Engineer: The target is a MarR family DNA-binding transcriptional regulator from Microbacterium: MKDGERDVVWVELQKAAAMLDNELSARLDERVGMSSTEFQLLWYLANAVDRSLTMSEAAARLSMSPSGMTRLADRLVRRGWVERMTDAANRRFAIITLTAEGVTAARDGYRVARTARKQLFDARLTEDETRALGGIVGKLLGRIDLTDVTP

The starting design is a 94-residue minibinder: MSERERIRREFRRRARRLLRRIRRLLRRYLETGEASPEERREYRRLQREHLRLYKKYGGRAGIGEEVEDFREEFREHVALLDRGEFMNYDVFDE

Where does it sit?

Analyst: Every structure and binding outcome here is computed rather than measured. Binder helix 2 lies against target V49, D50, T54 and the stretch from N90 to I95. Helix 3 reaches target N90, R92 and the helix bearing E57 and R61. The binder's tail loop meets target W43, A46, N47 and Y110, while helix 1 touches target L146.

Engineer: The best design so far is our parent, beginning with this one. Is the binder worse after the mutation E68K?

Analyst: Yes, it is predicted to bind worse. Binder E68, in helix 3, hydrogen-bonds to target N90 and rests against target R92. The variant has no reliable pose, but a positive lysine plausibly sits poorly beside that arginine.

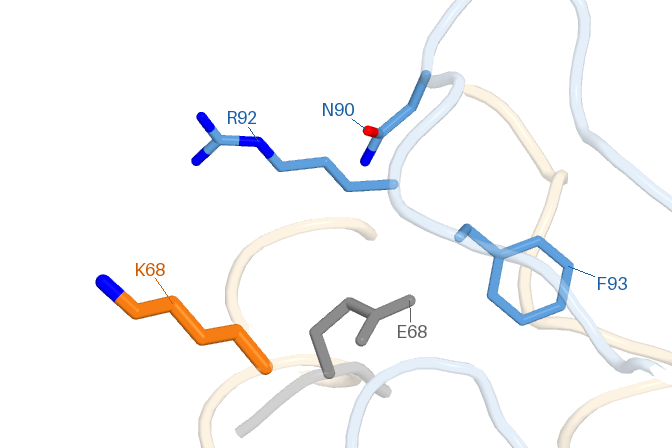
Binder E68K near target N90, R92 and F93, with the old side chain gray, the new one orange and target residues blue. In every panel, a dashed line is a polar contact in that particular model; some don't hold up in repeat predictions, and the text doesn't count them.

Engineer: Does L51F weaken the interaction?

Analyst: Yes, the predicted interaction weakens. Binder L51, in helix 2, fits against target D50 and I95. The variant's placement is uncertain, so I can only infer that the rigid ring fits this space less well.

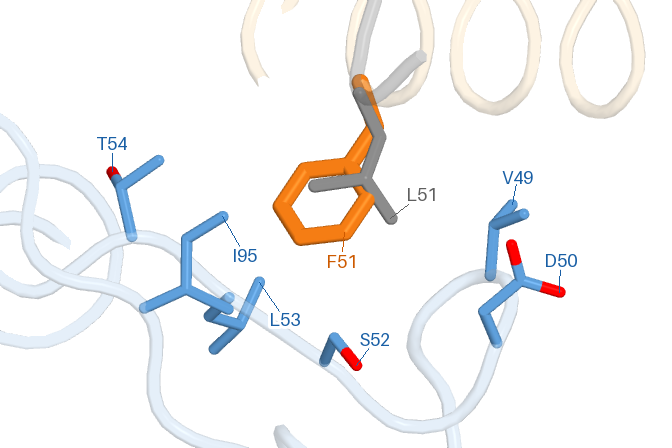
Binder L51F among target V49, D50, S52, T54 and I95.

Engineer: What is your verdict on Y54F with Y89R: a help, a hindrance, or neither?

Analyst: A large predicted hindrance, with no dependable pose. Binder Y54, in helix 2, lies against target T54, F93 and I95 and hydrogen-bonds to the backbone of target R92 and A94. Phenylalanine lacks the hydroxyl for those bonds. In the tail, arginine replaces the binder's Y89 ring against target W43. Either mutation, or both, could be responsible.

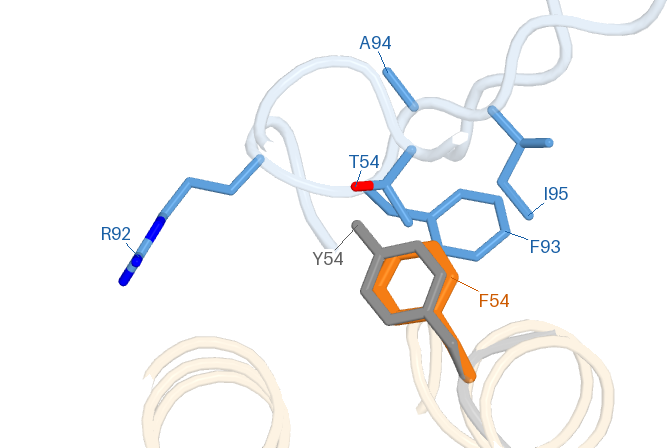
Binder Y54F laid onto the parent's pose, with target T54, R92, F93, A94 and I95.

Engineer: Should D82S be considered a downgrade from the parent?

Analyst: Yes, a predicted downgrade. Binder D82, in helix 3, sits near the like charge of target E57 but forms a salt bridge with target R61. No clear pose emerges with serine. Losing the bridge probably costs more than easing the repulsion gains.

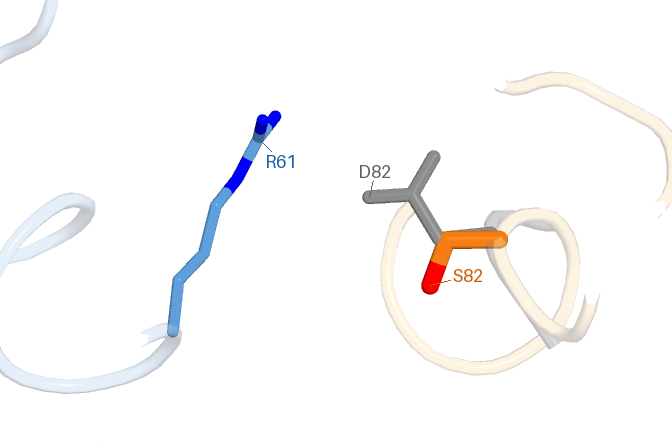
Binder D82S beside target R61.

Engineer: Pick the word for the R27K variant's binding: stronger or weaker?

Analyst: Neither; it is computed to be about equal, so the parent stays. Binder position 27, in helix 1, keeps its charge and has no lasting target contact with either residue. Elsewhere, binder R71 loses its hydrogen bond to target S56, at no evident cost.

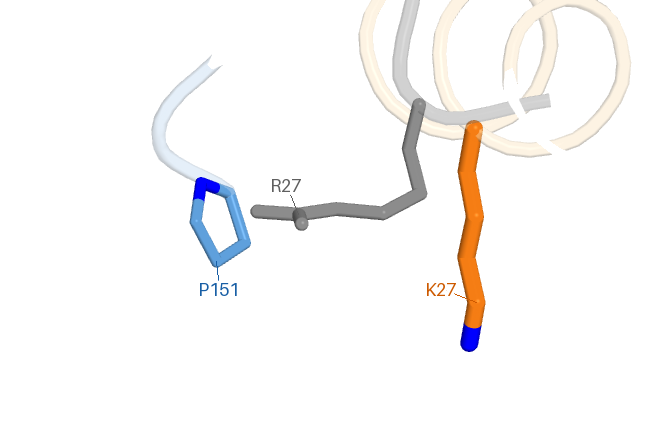
Binder R27K with target P151.

Engineer: Suppose someone swaps in R48E. Is that an upgrade?

Analyst: No, a steep predicted downgrade. Binder R48, in helix 2, leans on target V49 and forms a salt bridge with target D50. The variant cannot be placed reliably, but glutamate would turn that attraction into repulsion.

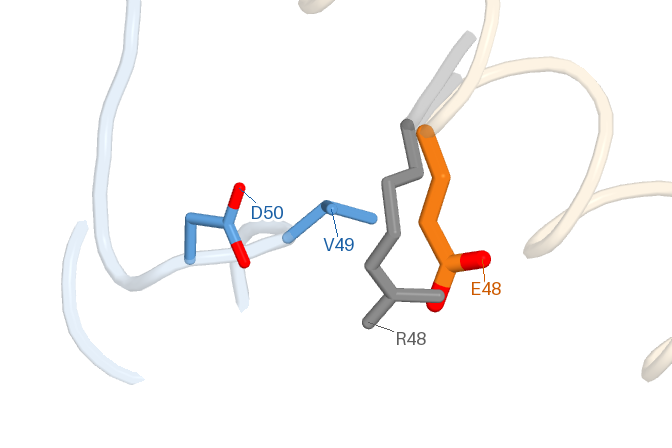
Binder R48E beside target V49 and D50.

Engineer: Is the binder worse than the parent after R48F?

Analyst: Yes, it is predicted to bind far worse, again without a settled pose. Phenylalanine could in principle cover target V49, but it cannot pair with target D50. Since an acid and a neutral ring both fare badly, the positive charge is likely what matters.

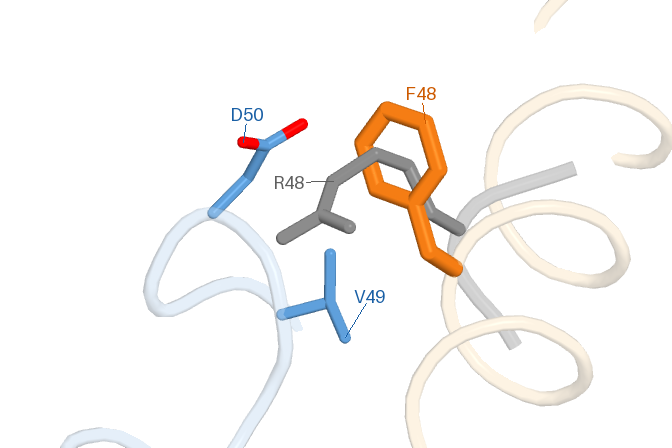
Binder R48F beside target V49 and D50.

Engineer: Does R71A weaken the interaction?

Analyst: No, the predicted interaction tightens, and this variant becomes the parent. Binder R71, in helix 3, touches target T54 and hydrogen-bonds to target S56, whereas alanine makes no consistent contact. Binder R83 also gains contact with target R143, and binder F92 loses target W43. These contacts don't readily explain the gain; perhaps the long arginine crowds the interface.

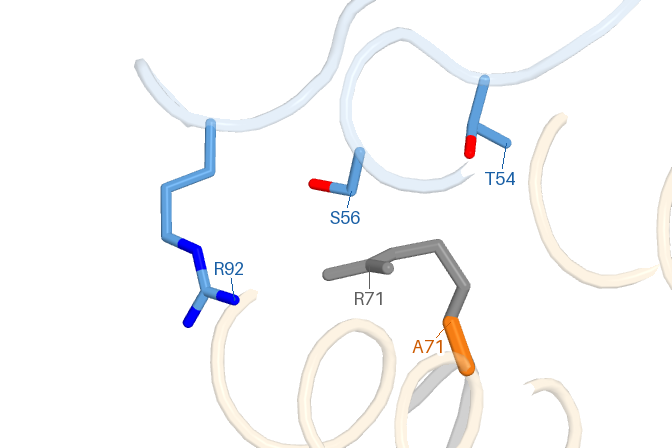
Binder R71A near target T54, S56 and R92.

Engineer: Is Y29I a help, a hindrance, or neither?

Analyst: A hindrance, as modelled. Binder Y29, in helix 1, rests on target L146, which the shorter isoleucine only grazes. Binder L51 also loses contact with target S52, and binder V91 with target N47. The ring's reach may help seat the binder.

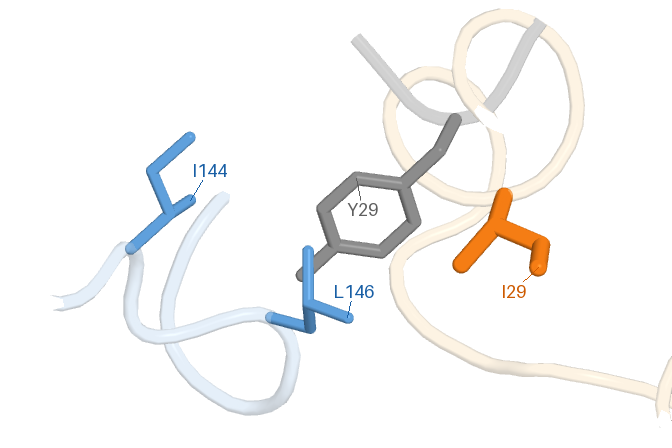
Binder Y29I near target I144 and L146.

Engineer: Does L51V count as a downgrade?

Analyst: Yes, a large predicted one, with no trustworthy pose. In this parent, binder L51 nestles against target S52 and I95. Valine is shorter and less suited to a helix. Together with L51F, this suggests that the site needs leucine's shape as well as its hydrophobicity.

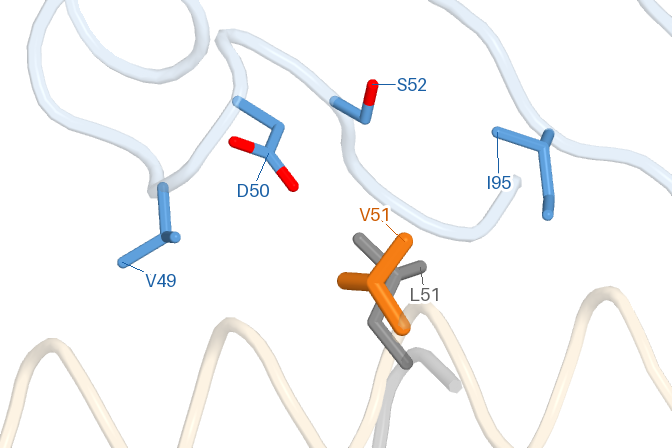
Binder L51V among target V49, D50, S52 and I95.

Engineer: G58W with R75Y: stronger or weaker?

Analyst: Weaker, by prediction. Binder G58, in helix 2, makes a backbone hydrogen bond to target N90; tryptophan instead lies against target N90, R92 and F93. In helix 3, binder R75 touches target S56 and E57, while tyrosine touches target E57 and A60. Binder E68 gains a hydrogen bond to target S56, but binder Y54 loses its bonds to the target backbone and binder L51 loses target S52. Added bulk may displace helix 2, though neither mutation can be singled out.

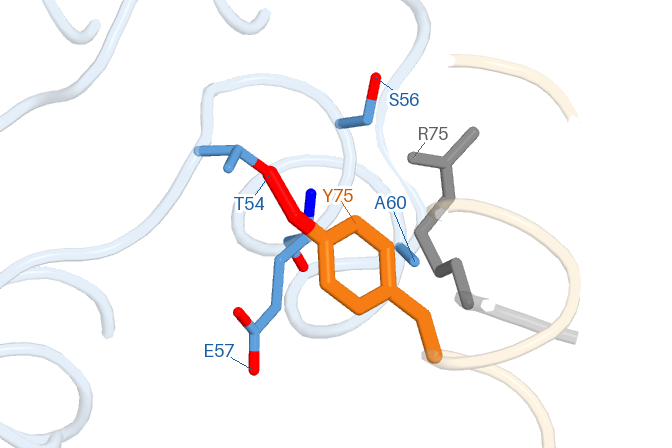
Binder R75Y near target T54, S56, E57 and A60.

Engineer: Suppose A61M and G64S go in together. Is that an upgrade?

Analyst: No, a computed downgrade. Binder A61, in a loop, skims target A89, and methionine holds no steady contact. Binder position 64, in helix 3, just brushes target N90 either way. The cost may be indirect: binder Y54 loses its bonds to the backbone of target R92 and A94, and binder E68 no longer rests on target R92.

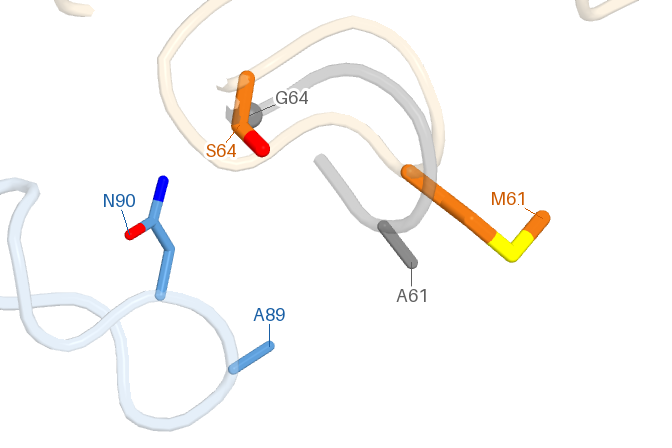
Binder G64S and A61M near target A89 and N90.

Engineer: Is the binder worse after E85V with F92I?

Analyst: Yes, it is expected to bind worse. Both lie in the binder's tail, where position 85 has no stable target contact before or after. Binder F92 spans target A46, A106, R107 and Y110, while isoleucine meets only target W43 and Y110. Losing the ring is the likelier cause, although no variant isolates it.

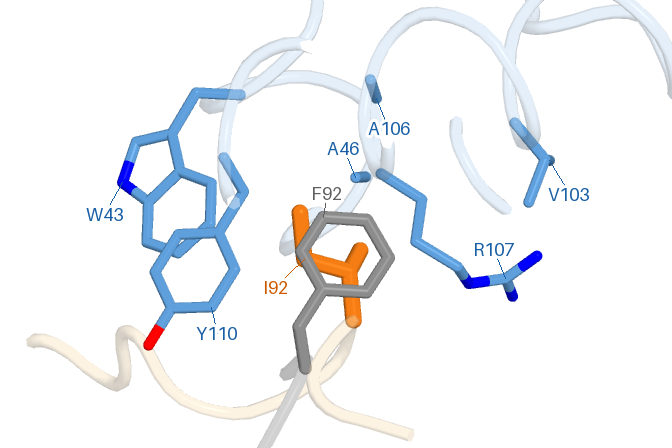
Binder F92I among target W43, A46, V103, A106, R107 and Y110.

Engineer: Does V78S weaken the interaction?

Analyst: No, the modelled interaction tightens, and V78S joins R71A in the parent. Binder V78, in helix 3, grazes target E57 and R61, while serine has no persistent contact here. No new contact explains the gain, but a small polar group may suit those charged neighbours better.

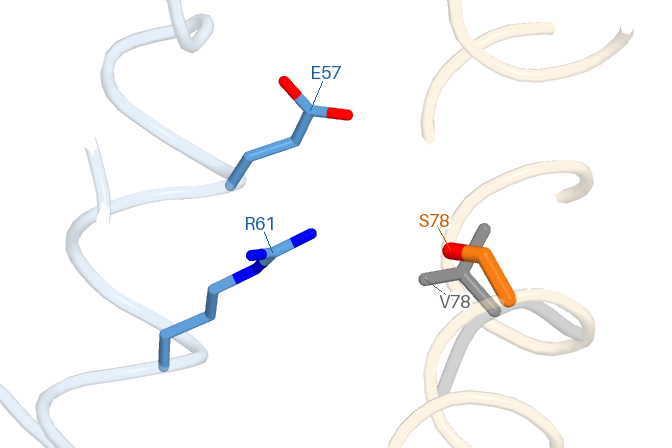
Binder V78S near target E57 and R61.

Engineer: What is your verdict on R75S with V91I?

Analyst: A predicted help, and both enter the parent. Serine at binder position 75 keeps arginine's contacts with target S56 and E57 and adds a hydrogen bond to the latter's backbone. In the tail, binder I91 touches target A46 and N47 as valine does, but without the backbone hydrogen bond to N47.

The pose also shifts. Binder Y43 gains a hydrogen bond to target R61, binder D69 and E72 form salt bridges with target R92, and binder Y89 loses contact with target Y44. A smaller residue may let helix 3 settle closer, but the credit belongs to the pair.

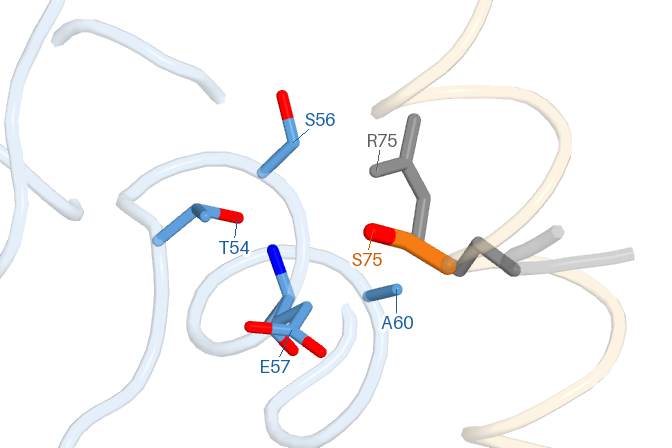
Binder R75S near target T54, S56, E57 and A60.

Engineer: Should Y54W with F74K be considered a downgrade?

Analyst: Yes, a severe one in the predictions, leaving no convincing pose. Binder Y54 sits against target T54, F93 and I95 and bonds to the backbone of target A94. Tryptophan is bulkier and lacks the hydroxyl. Binder F74, in helix 3, only skims target E57, though lysine there could disturb the binder's own packing. I suspect the tyrosine, but both variants replacing it carry a second mutation.

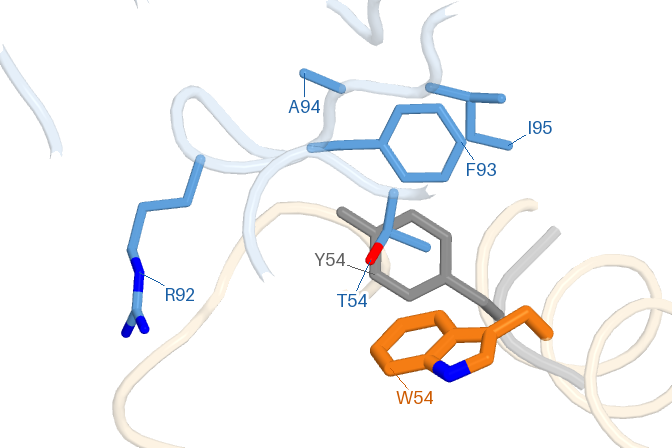
Binder Y54W laid onto the parent's pose, with target T54, R92, F93, A94 and I95.

Engineer: Pick the word for N88E: stronger or weaker?

Analyst: Neither; predicted binding is about equal, and the parent stays. Binder position 88, in the tail, hydrogen-bonds to target N47 through its own backbone in both cases, which probably explains the tolerance.

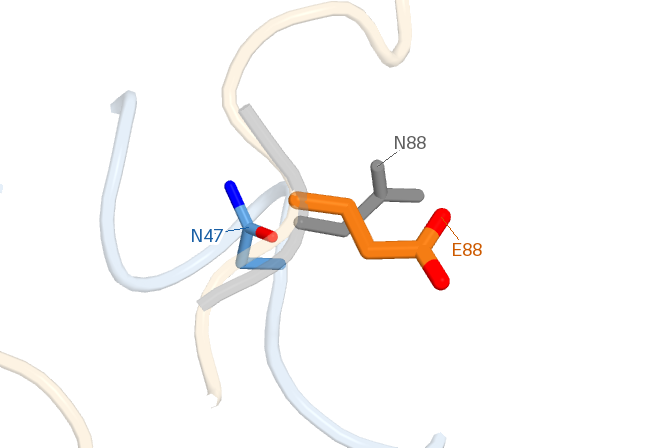
Binder N88E beside target N47.

Engineer: Which design is best overall?

Analyst: The one carrying R71A, R75S, V78S and V91I: MSERERIRREFRRRARRLLRRIRRLLRRYLETGEASPEERREYRRLQREHLRLYKKYGGRAGIGEEVEDFAEEFSEHSALLDRGEFMNYDIFDE

It is predicted to bind far better than the start, with a confidently modelled interface.

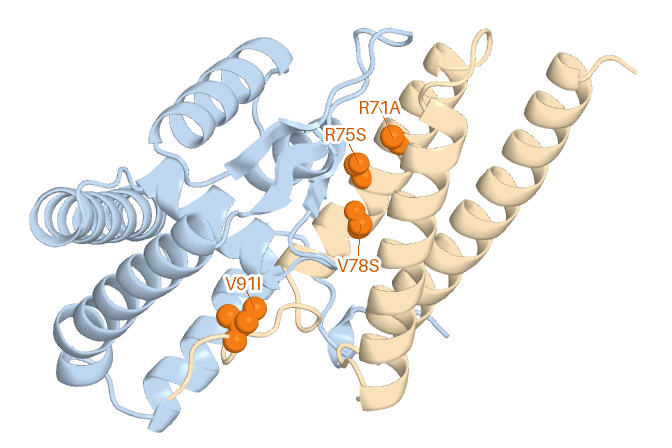
The final complex, with the target pale blue, the binder pale orange and the side chains that differ from the start as orange spheres.

Engineer: What does this target want from a binder?

Analyst: On binder helix 2, the predictions favor arginine at 48 for target D50 and leucine at 51 against target I95. Paired mutations also point, less firmly, to tyrosine at binder 54, bonding to the target backbone, and phenylalanine at binder 92, between target A46 and Y110. On helix 1, tyrosine is preferred to isoleucine at 29.

On binder helix 3, they favor acids at 68 and 82, facing target R92 and R61, and small residues between them: alanine at 71 and serine at 78, which hydrogen-bonds to target R61 in the final model. Serine at binder 75 is favored together with isoleucine at 91.

They argue against removing or reversing the charges at binder 48, 68 and 82, resizing the leucine at 51, and making changes around the end of helix 2 that may pull binder Y54 away from the target backbone.